# An antibody Fv against a Paragonimus CUB domain

The binder covered a surface of strands and loops on a CUB domain-containing protein from Paragonimus, taking in a hydrophobic patch, a loop rich in threonine and proline, and a strand bearing a lysine. All structures were modeled, and every effect on binding is a prediction drawn from them, not a measurement.

Target sequence: MHFSPVVKAQAECNNGVIASTSPITYPSIGNYPPNAFCNWRMEVAAGLRVKTTFSSVSIEPSTTPYNDFLLVFDGPTCTSAILAKITGSASPVVTSSDNNTSLMFISNGATQLTGFTASFASSKL

Starting Fv: VH: EVQLVESGGGLVQPGGSLRLSCAASGFTISSYAMHWVRQAPGKGLEWVASIEAKYGVKSYADSVKGRFTISADTSKNTAYLQMNSLRAEDTAVYYCAREAQYGGYYAGLGAFDYWGQGTLVTVSS VL: DIQMTQSPSSLSASVGDRVTITCRASQSIIFIFVAWYQQKPGKAPKLLIYSNSRLQSGVPSRFSGSRSGTDFTLTISSLQPEDFATYYCQQDSGFSPITFGQGTKVELK

In silico complex, binder last:
Amino acid sequence: MHFSPVVKAQAECNNGVIASTSPITYPSIGNYPPNAFCNWRMEVAAGLRVKTTFSSVSIEPSTTPYNDFLLVFDGPTCTSAILAKITGSASPVVTSSDNNTSLMFISNGATQLTGFTASFASSKL
Amino acid sequence: EVQLVESGGGLVQPGGSLRLSCAASGFTISSYAMHWVRQAPGKGLEWVASIEAKYGVKSYADSVKGRFTISADTSKNTAYLQMNSLRAEDTAVYYCAREAQYGGYYAGLGAFDYWGQGTLVTVSS
Amino acid sequence: DIQMTQSPSSLSASVGDRVTITCRASQSIIFIFVAWYQQKPGKAPKLLIYSNSRLQSGVPSRFSGSRSGTDFTLTISSLQPEDFATYYCQQDSGFSPITFGQGTKVELK
């Protein structure tokens, strides 16, 4: 059975690890690989929200359908509502509606860049 | 205060060309992904093309690849759709639309929050 | 590519009715942006719901969106006279071209 990139990304959605420290830097060195699929889950105390600040974003720019992109989910899994799609050098500040945010990075292009840094903290807003 | 105004539609023979314009005000088009969406008379909506002017990246529906070119002139805050080799099935109202984004950052939400009024293109012999 | 099959194609309803419109994605996709639009004759579409269930600013709270698997639903909890229109779903998965459902015309009974 052949999986499309979309089906493959979906099948790996639940392998996220709760991040123990801020910030997350991906990749830790050099450029992200082609055909990457990585995810992260960030959780704060109940009753608080996750505020995520992106910096040093360098992801191959493209329009939909994307080559490389980073997704921000309003919840603990990739079935949660999607807050944003990030390519290029976009560096938003994203606040969840509850106490979890998850991220997913996907690359399928020939061009690999230096990725991103995500700093996260709890917020009442 | 956000406004999109399409122009350049009209009657054209098969094989002909037209250039549509989408003049934007109330926001800077280089900060957003811009799209063209068309609607044939009495029919549904069909996505045609996208541009992210900040990065100069573009995408097209298969039905228009090689015939249509999306572009932007950021100094005029205007997007364009150059339509060549027009066919009868290209007859439609053409809308330009802005992709919504998170928090004013270039982080797309995959939905179109503002649309122009549309411009009619009729391809008829 | 991902097709969105919208149902019903039309329905007749009275003011005050609860109306439900469904779009089904052609593929089993875990993450997807789904938006819902309202379009009145001679007018551009108006965004109602984005990111599957988020209400656009200025849209009445009687509109809501939800997802169950590959099924996406727009609900109008109590239909108002201004809600008679055609409704479209739209997907953006990031992996394939943006596509719209075929539309659902909501008419006064």

Numbering runs sequentially along each chain and follows no antibody scheme. Binder residues carry VH or VL, and unprefixed residues belong to the target. Each variant was built on the baseline, the best design up to that point, and compared with it.

## CDR-H2 and the threonine loop

VH E52→T shortened a glutamate that lay against T63. Owing to this substitution, the modeled complex weakened, and the starting design remained the baseline. The threonine still touched T63, but VH V57 no longer did, and the salt bridge from VH E99 to K85 disappeared. VL I30 and VL F31 picked up F3, so the shorter side chain may have shifted the whole fit.

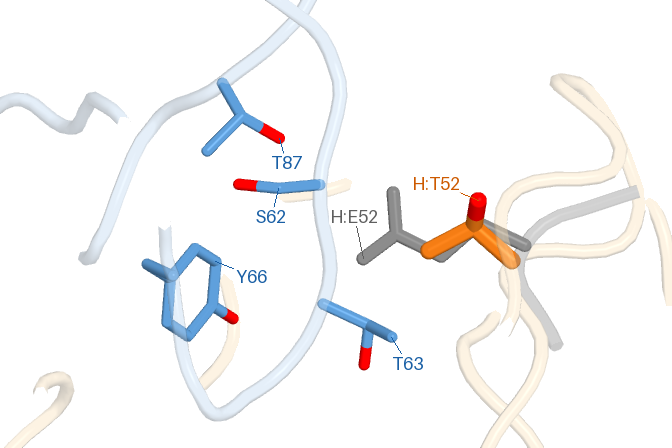
VH E52→T near target S62, T63, Y66 and T87, with the old side chain gray, the new one orange and target residues blue. The close-ups each come from a single predicted structure, whose polar contacts are dashed; only those that persist from model to model count as bonds in the text.

VH K58→L replaced a lysine that only grazed T63. From what the model said, it likely diminished binding, and it was dropped. Leucine stayed just as peripheral, and the contacts did not explain the decline.

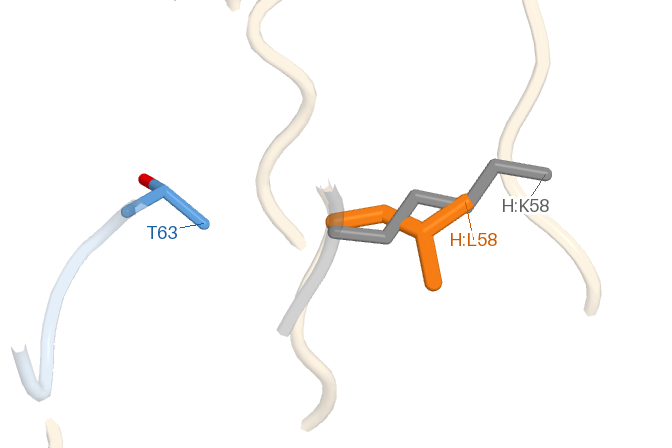
VH K58→L beside target T63.

## The light chain beside I82

VL S51→Y enlarged a CDR-L2 serine that hydrogen-bonded to the backbone of I82. It weakened predicted binding sharply and was discarded. The variant could not be placed reliably on the target. A serine so close to the target's main chain probably left no room for an aromatic ring.

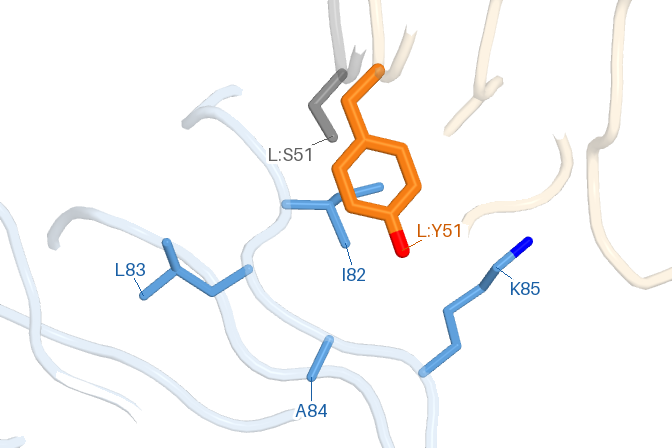
VL S51→Y with target I82, L83, A84 and K85.

VL F33→H changed a CDR-L1 ring that rested on L71, I82 and K85. Predicted affinity afterward stood above that of the baseline, and this variant took its place. Histidine gave up L71, stayed against I82 and K85, and added a hydrogen bond to K85. A compact polar ring seemed to suit this border between hydrophobic and charged surface.

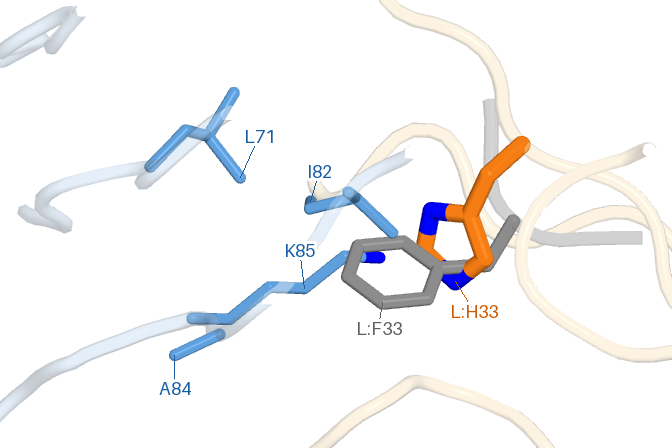
VL F33→H among target L71, I82, A84 and K85.

## Around T63, T64 and the hydrophobic patch

VH S50→K/VL F31→R/VL S96→T altered a serine against T63, a phenylalanine on L71, F73, M104 and I106, and a serine at the fringe of T64 and P65. Together they were expected to lower affinity greatly, and none was kept. No dependable binding pose emerged. Arginine on a hydrophobic patch and lysine in a serine-sized space were both plausible causes, but their effects could not be separated.

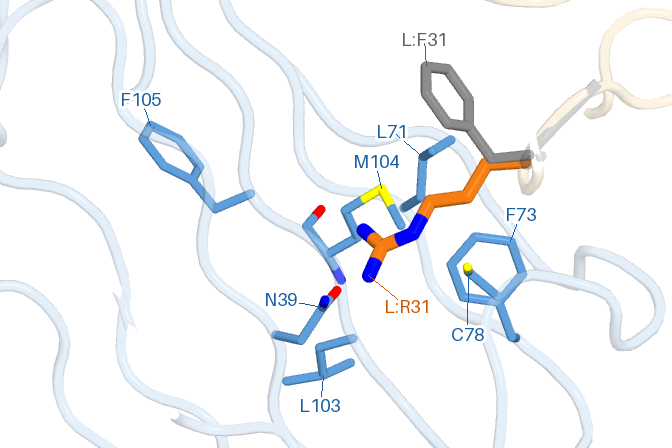
VL F31→R, with the variant laid onto the earlier design's pose, near target L71, F73, C78 and M104.

VL I98→F put a ring in place of a CDR-L3 isoleucine that sat against T64. Owing to it, the modeled complex weakened severely, and the baseline stood. Phenylalanine still reached T64, but CDR-H3 lost its contacts with S91 and P92 and the backbone hydrogen bond from VH G108 to K85. The extra bulk may have displaced that neighboring loop.

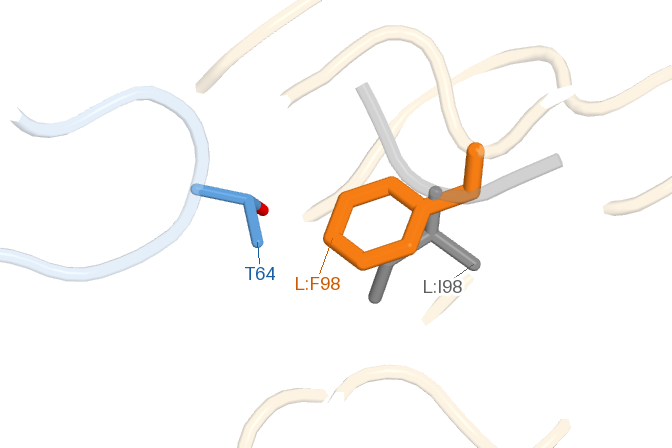
VL I98→F beside target T64.

VH A107→S/VH G108→Y/VL G94→D changed an alanine on P92 and two glycines whose backbones hydrogen-bonded to those of K85 and Y66, respectively. From what the model said, the combination likely diminished binding by a wide margin, and it was rejected.

Both backbone bonds survived. The serine added a hydrogen bond to the K85 backbone, and the aspartate touched F69 and formed a salt bridge with K85. VH W47 gained T64, while VH E52 lost T63. These mostly favorable-looking contacts did not account for the result. Strain from replacing the glycines was possible, though no substitution was isolated.

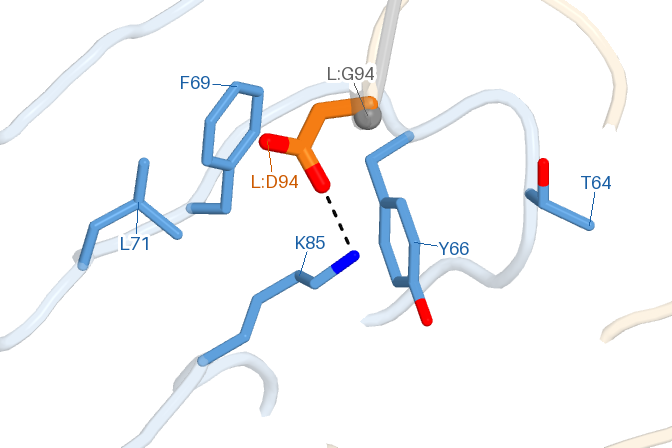
VL G94→D near target T64, Y66, F69 and K85.

VL S93→D added a negative charge where serine had brushed F69 and K85. It weakened predicted binding and was not retained. The aspartate found no lasting partner, despite the nearby lysine. VH Y106 gained A84, but VH A107 left P92 and VH G108 lost its bond to K85. Another acid beside VL D92, which had paired with K85 from the start, may have unsettled the loops.

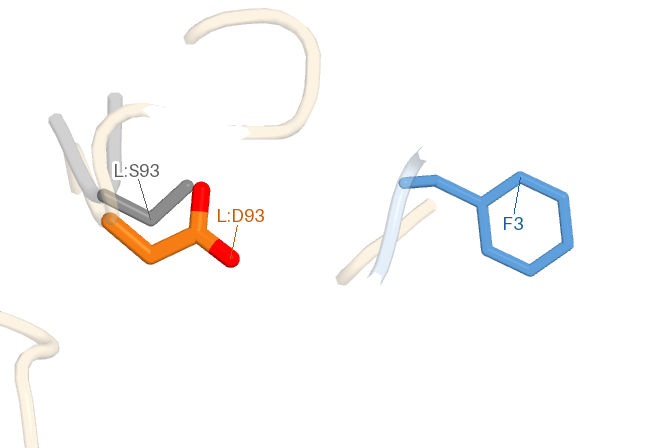
VL S93→D with target F3.

VH S50→L returned to the serine against T63, this time alone. Predicted affinity afterward stood far below that of the baseline, which was kept. The model found no convincing placement for the variant. This suggested a space too tight for a larger side chain, consistent with the earlier variant containing lysine here.

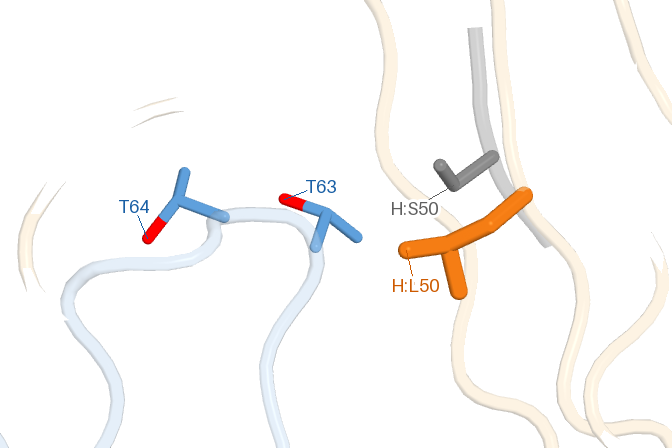
VH S50→L beside target T63 and T64.

## CDR-L1 and CDR-L3

VL H33→Y exchanged the histidine that touched I82 and hydrogen-bonded to K85. This substitution was expected to lower affinity, so histidine stayed. Tyrosine kept I82 and hydrogen-bonded to the C78 backbone, but lost K85. Since histidine had also outperformed phenylalanine, the site appeared to prefer a small polar ring to either larger one.

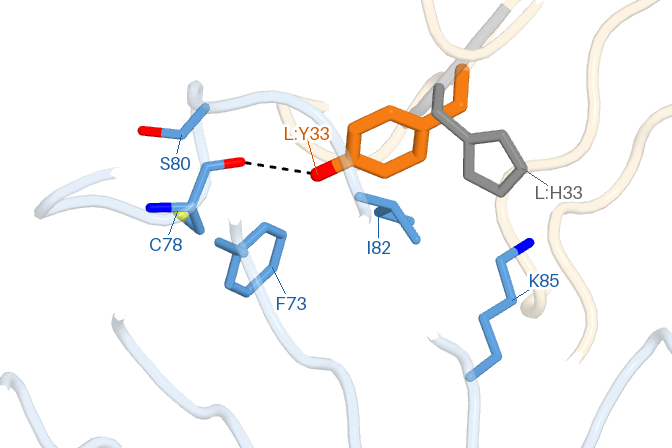
VL H33→Y among target F73, C78, S80, I82 and K85.

VH S31→N/VL F95→P/VL I98→L changed a serine with no stable target contact, a phenylalanine on V6, F69 and I106, and the isoleucine against T64. Owing to the combination, the modeled complex strengthened, and all three substitutions entered the baseline.

The asparagine remained off the target, and the proline kept only F69. The leucine lay against T64, and its backbone hydrogen-bonded to that residue, as did the backbone of VL S96. VL P97 settled on P65 and VH W47 on T64. Proline may have shaped CDR-L3 to fit the threonine loop, with leucine fitting where phenylalanine had seemed too bulky, but neither could be credited alone.

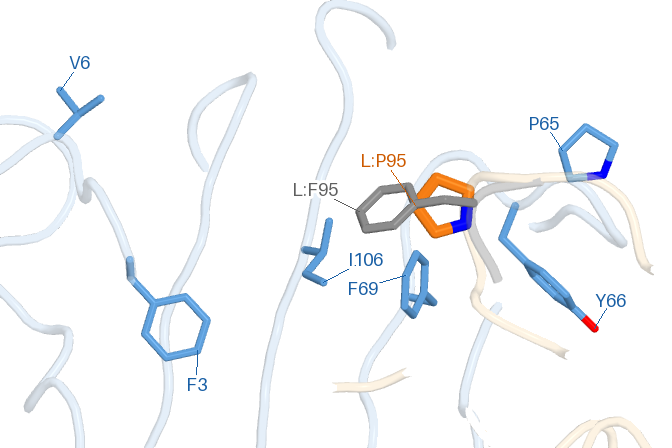
VL F95→P near target V6, P65, Y66, F69 and I106.

VL P97→L replaced the proline now resting on P65. From what the model said, it likely diminished binding, and it was set aside. Leucine kept P65, and VH S50 gained a hydrogen bond to T63, so the contacts offered no explanation. Proline's rigidity may have mattered for the loop's shape.

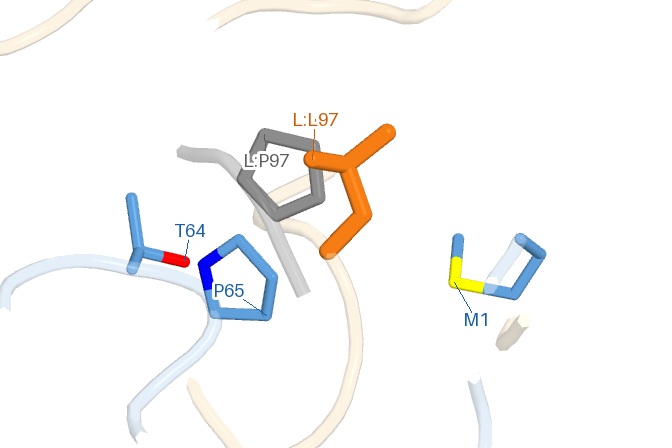
VL P97→L with target M1, T64 and P65.

## CDR-H3 and CDR-H1

VH Y106→F removed the hydroxyl from a ring that skimmed K85 and A90. It had essentially no effect on predicted binding, and tyrosine was retained. Phenylalanine made the same marginal contacts, suggesting that the hydroxyl contributed little.

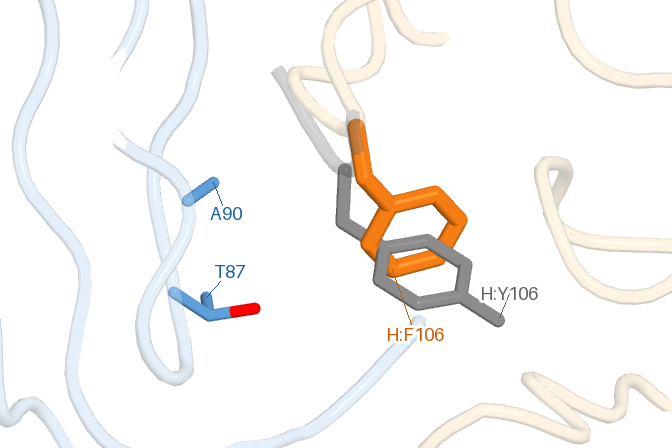
VH Y106→F near target T87 and A90.

VH A111→Y enlarged a CDR-H3 residue that had no steady contact with the target. Predicted affinity afterward stood above that of the baseline, and the variant became the new baseline. Tyrosine made no steady contact either, but the interface rearranged. VH S50 went from packing against T63 to hydrogen-bonding with it, VH V57 touched T63, and the VH G108 backbone switched from K85 to Y66. VL F31 lost L71. The ring probably acted indirectly, perhaps by bracing CDR-H3 within the Fv.

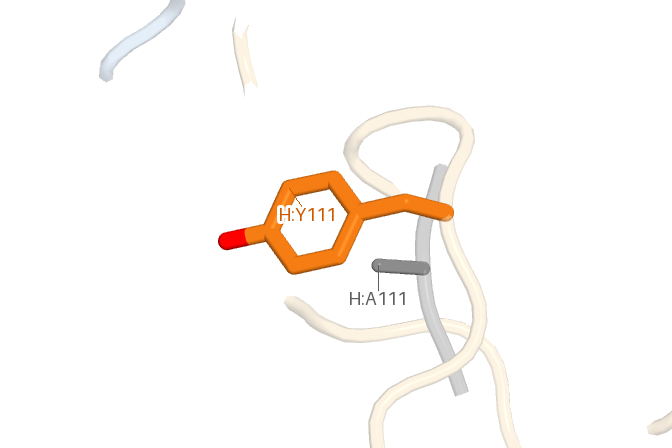
VH A111→Y, with no target residue close enough to be drawn.

VH G108→P constrained the glycine whose backbone now hydrogen-bonded to Y66. It was expected to leave affinity about intact and was not adopted. The backbone bond returned to K85, VH A107 moved from K85 to A84, and VH L109 left A84. CDR-H2 gained contacts with T63 and A90, although VH S50 lost its hydrogen bond. These exchanges apparently balanced, so glycine did not seem essential here.

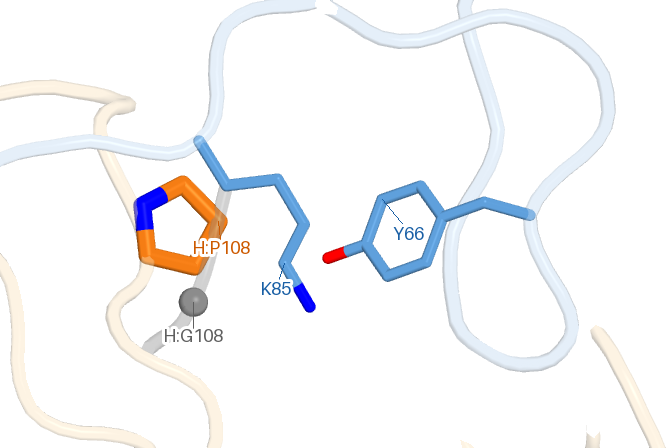
VH G108→P with target Y66 and K85.

VH H35→Y replaced a CDR-H1 histidine at the edge of T63 and T64. With this substitution, the modeled complex held about as before, and the baseline was unchanged. Tyrosine packed against T64, VH W47 reached P65, and VH S59 and VH E99 hydrogen-bonded to T63 and Y66, respectively. The loss of the contacts from VH V57 to T63 and from VH G108 to Y66 may have offset those gains.

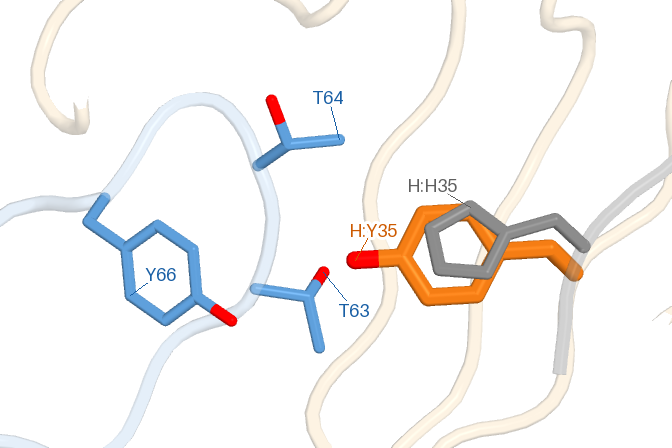
VH H35→Y near target T63, T64 and Y66.

## The resulting interface

The best design was the VH A111→Y variant, which also carried VL F33→H and VH S31→N/VL F95→P/VL I98→L. Its predicted binding was far better than that of the starting design, and its interface was modeled with confidence.

Final Fv: VH: EVQLVESGGGLVQPGGSLRLSCAASGFTISNYAMHWVRQAPGKGLEWVASIEAKYGVKSYADSVKGRFTISADTSKNTAYLQMNSLRAEDTAVYYCAREAQYGGYYAGLGYFDYWGQGTLVTVSS VL: DIQMTQSPSSLSASVGDRVTITCRASQSIIFIHVAWYQQKPGKAPKLLIYSNSRLQSGVPSRFSGSRSGTDFTLTISSLQPEDFATYYCQQDSGPSPLTFGQGTKVELK

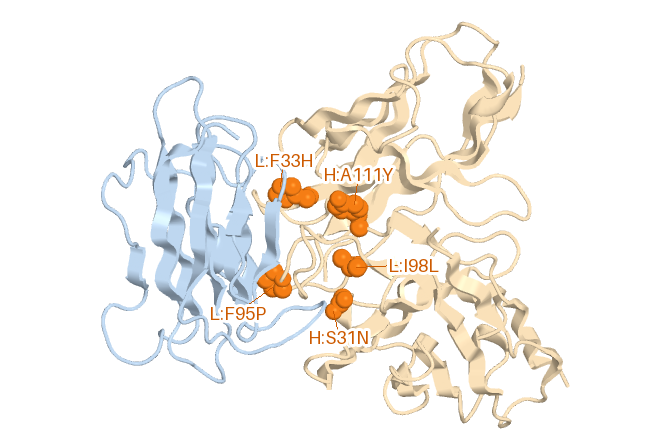
The final complex, with the target pale blue, the binder pale orange and side chains that differ from the start shown as orange spheres.

The predictions favored a close fit along the target loop from P61 to Y66. Small hydroxyl side chains at VH S50 and VH S59 hydrogen-bonded to T63 and T64, while VH W47, VH Y55 and VH V57 supplied packing. CDR-L3 fitted best with VL P95, VL P97 and aliphatic VL L98, and VL G94 paired with the Y66 backbone.

Elsewhere, the favored design placed aromatic VL F31 on F37, C78, M104 and I106, and VH Y102 and VH Y105 on L83, V94 and P92. VL D92 paired with K85, and VL R54 with D74. Beside I82, the predictions favored small VL S51 and the compact polar ring of VL H33, which by the end hydrogen-bonded to the S80 backbone instead of K85. They also favored tyrosine at VH 111, behind the contact surface.

The models argued against bulk at VH 50 and VL 51, phenylalanine at VL 98, an acid at VL 93, and the replacements tried at VH E52, VH K58 and VL P97. New contacts alone were a poor guide, as several variants gained them with no rise in predicted affinity.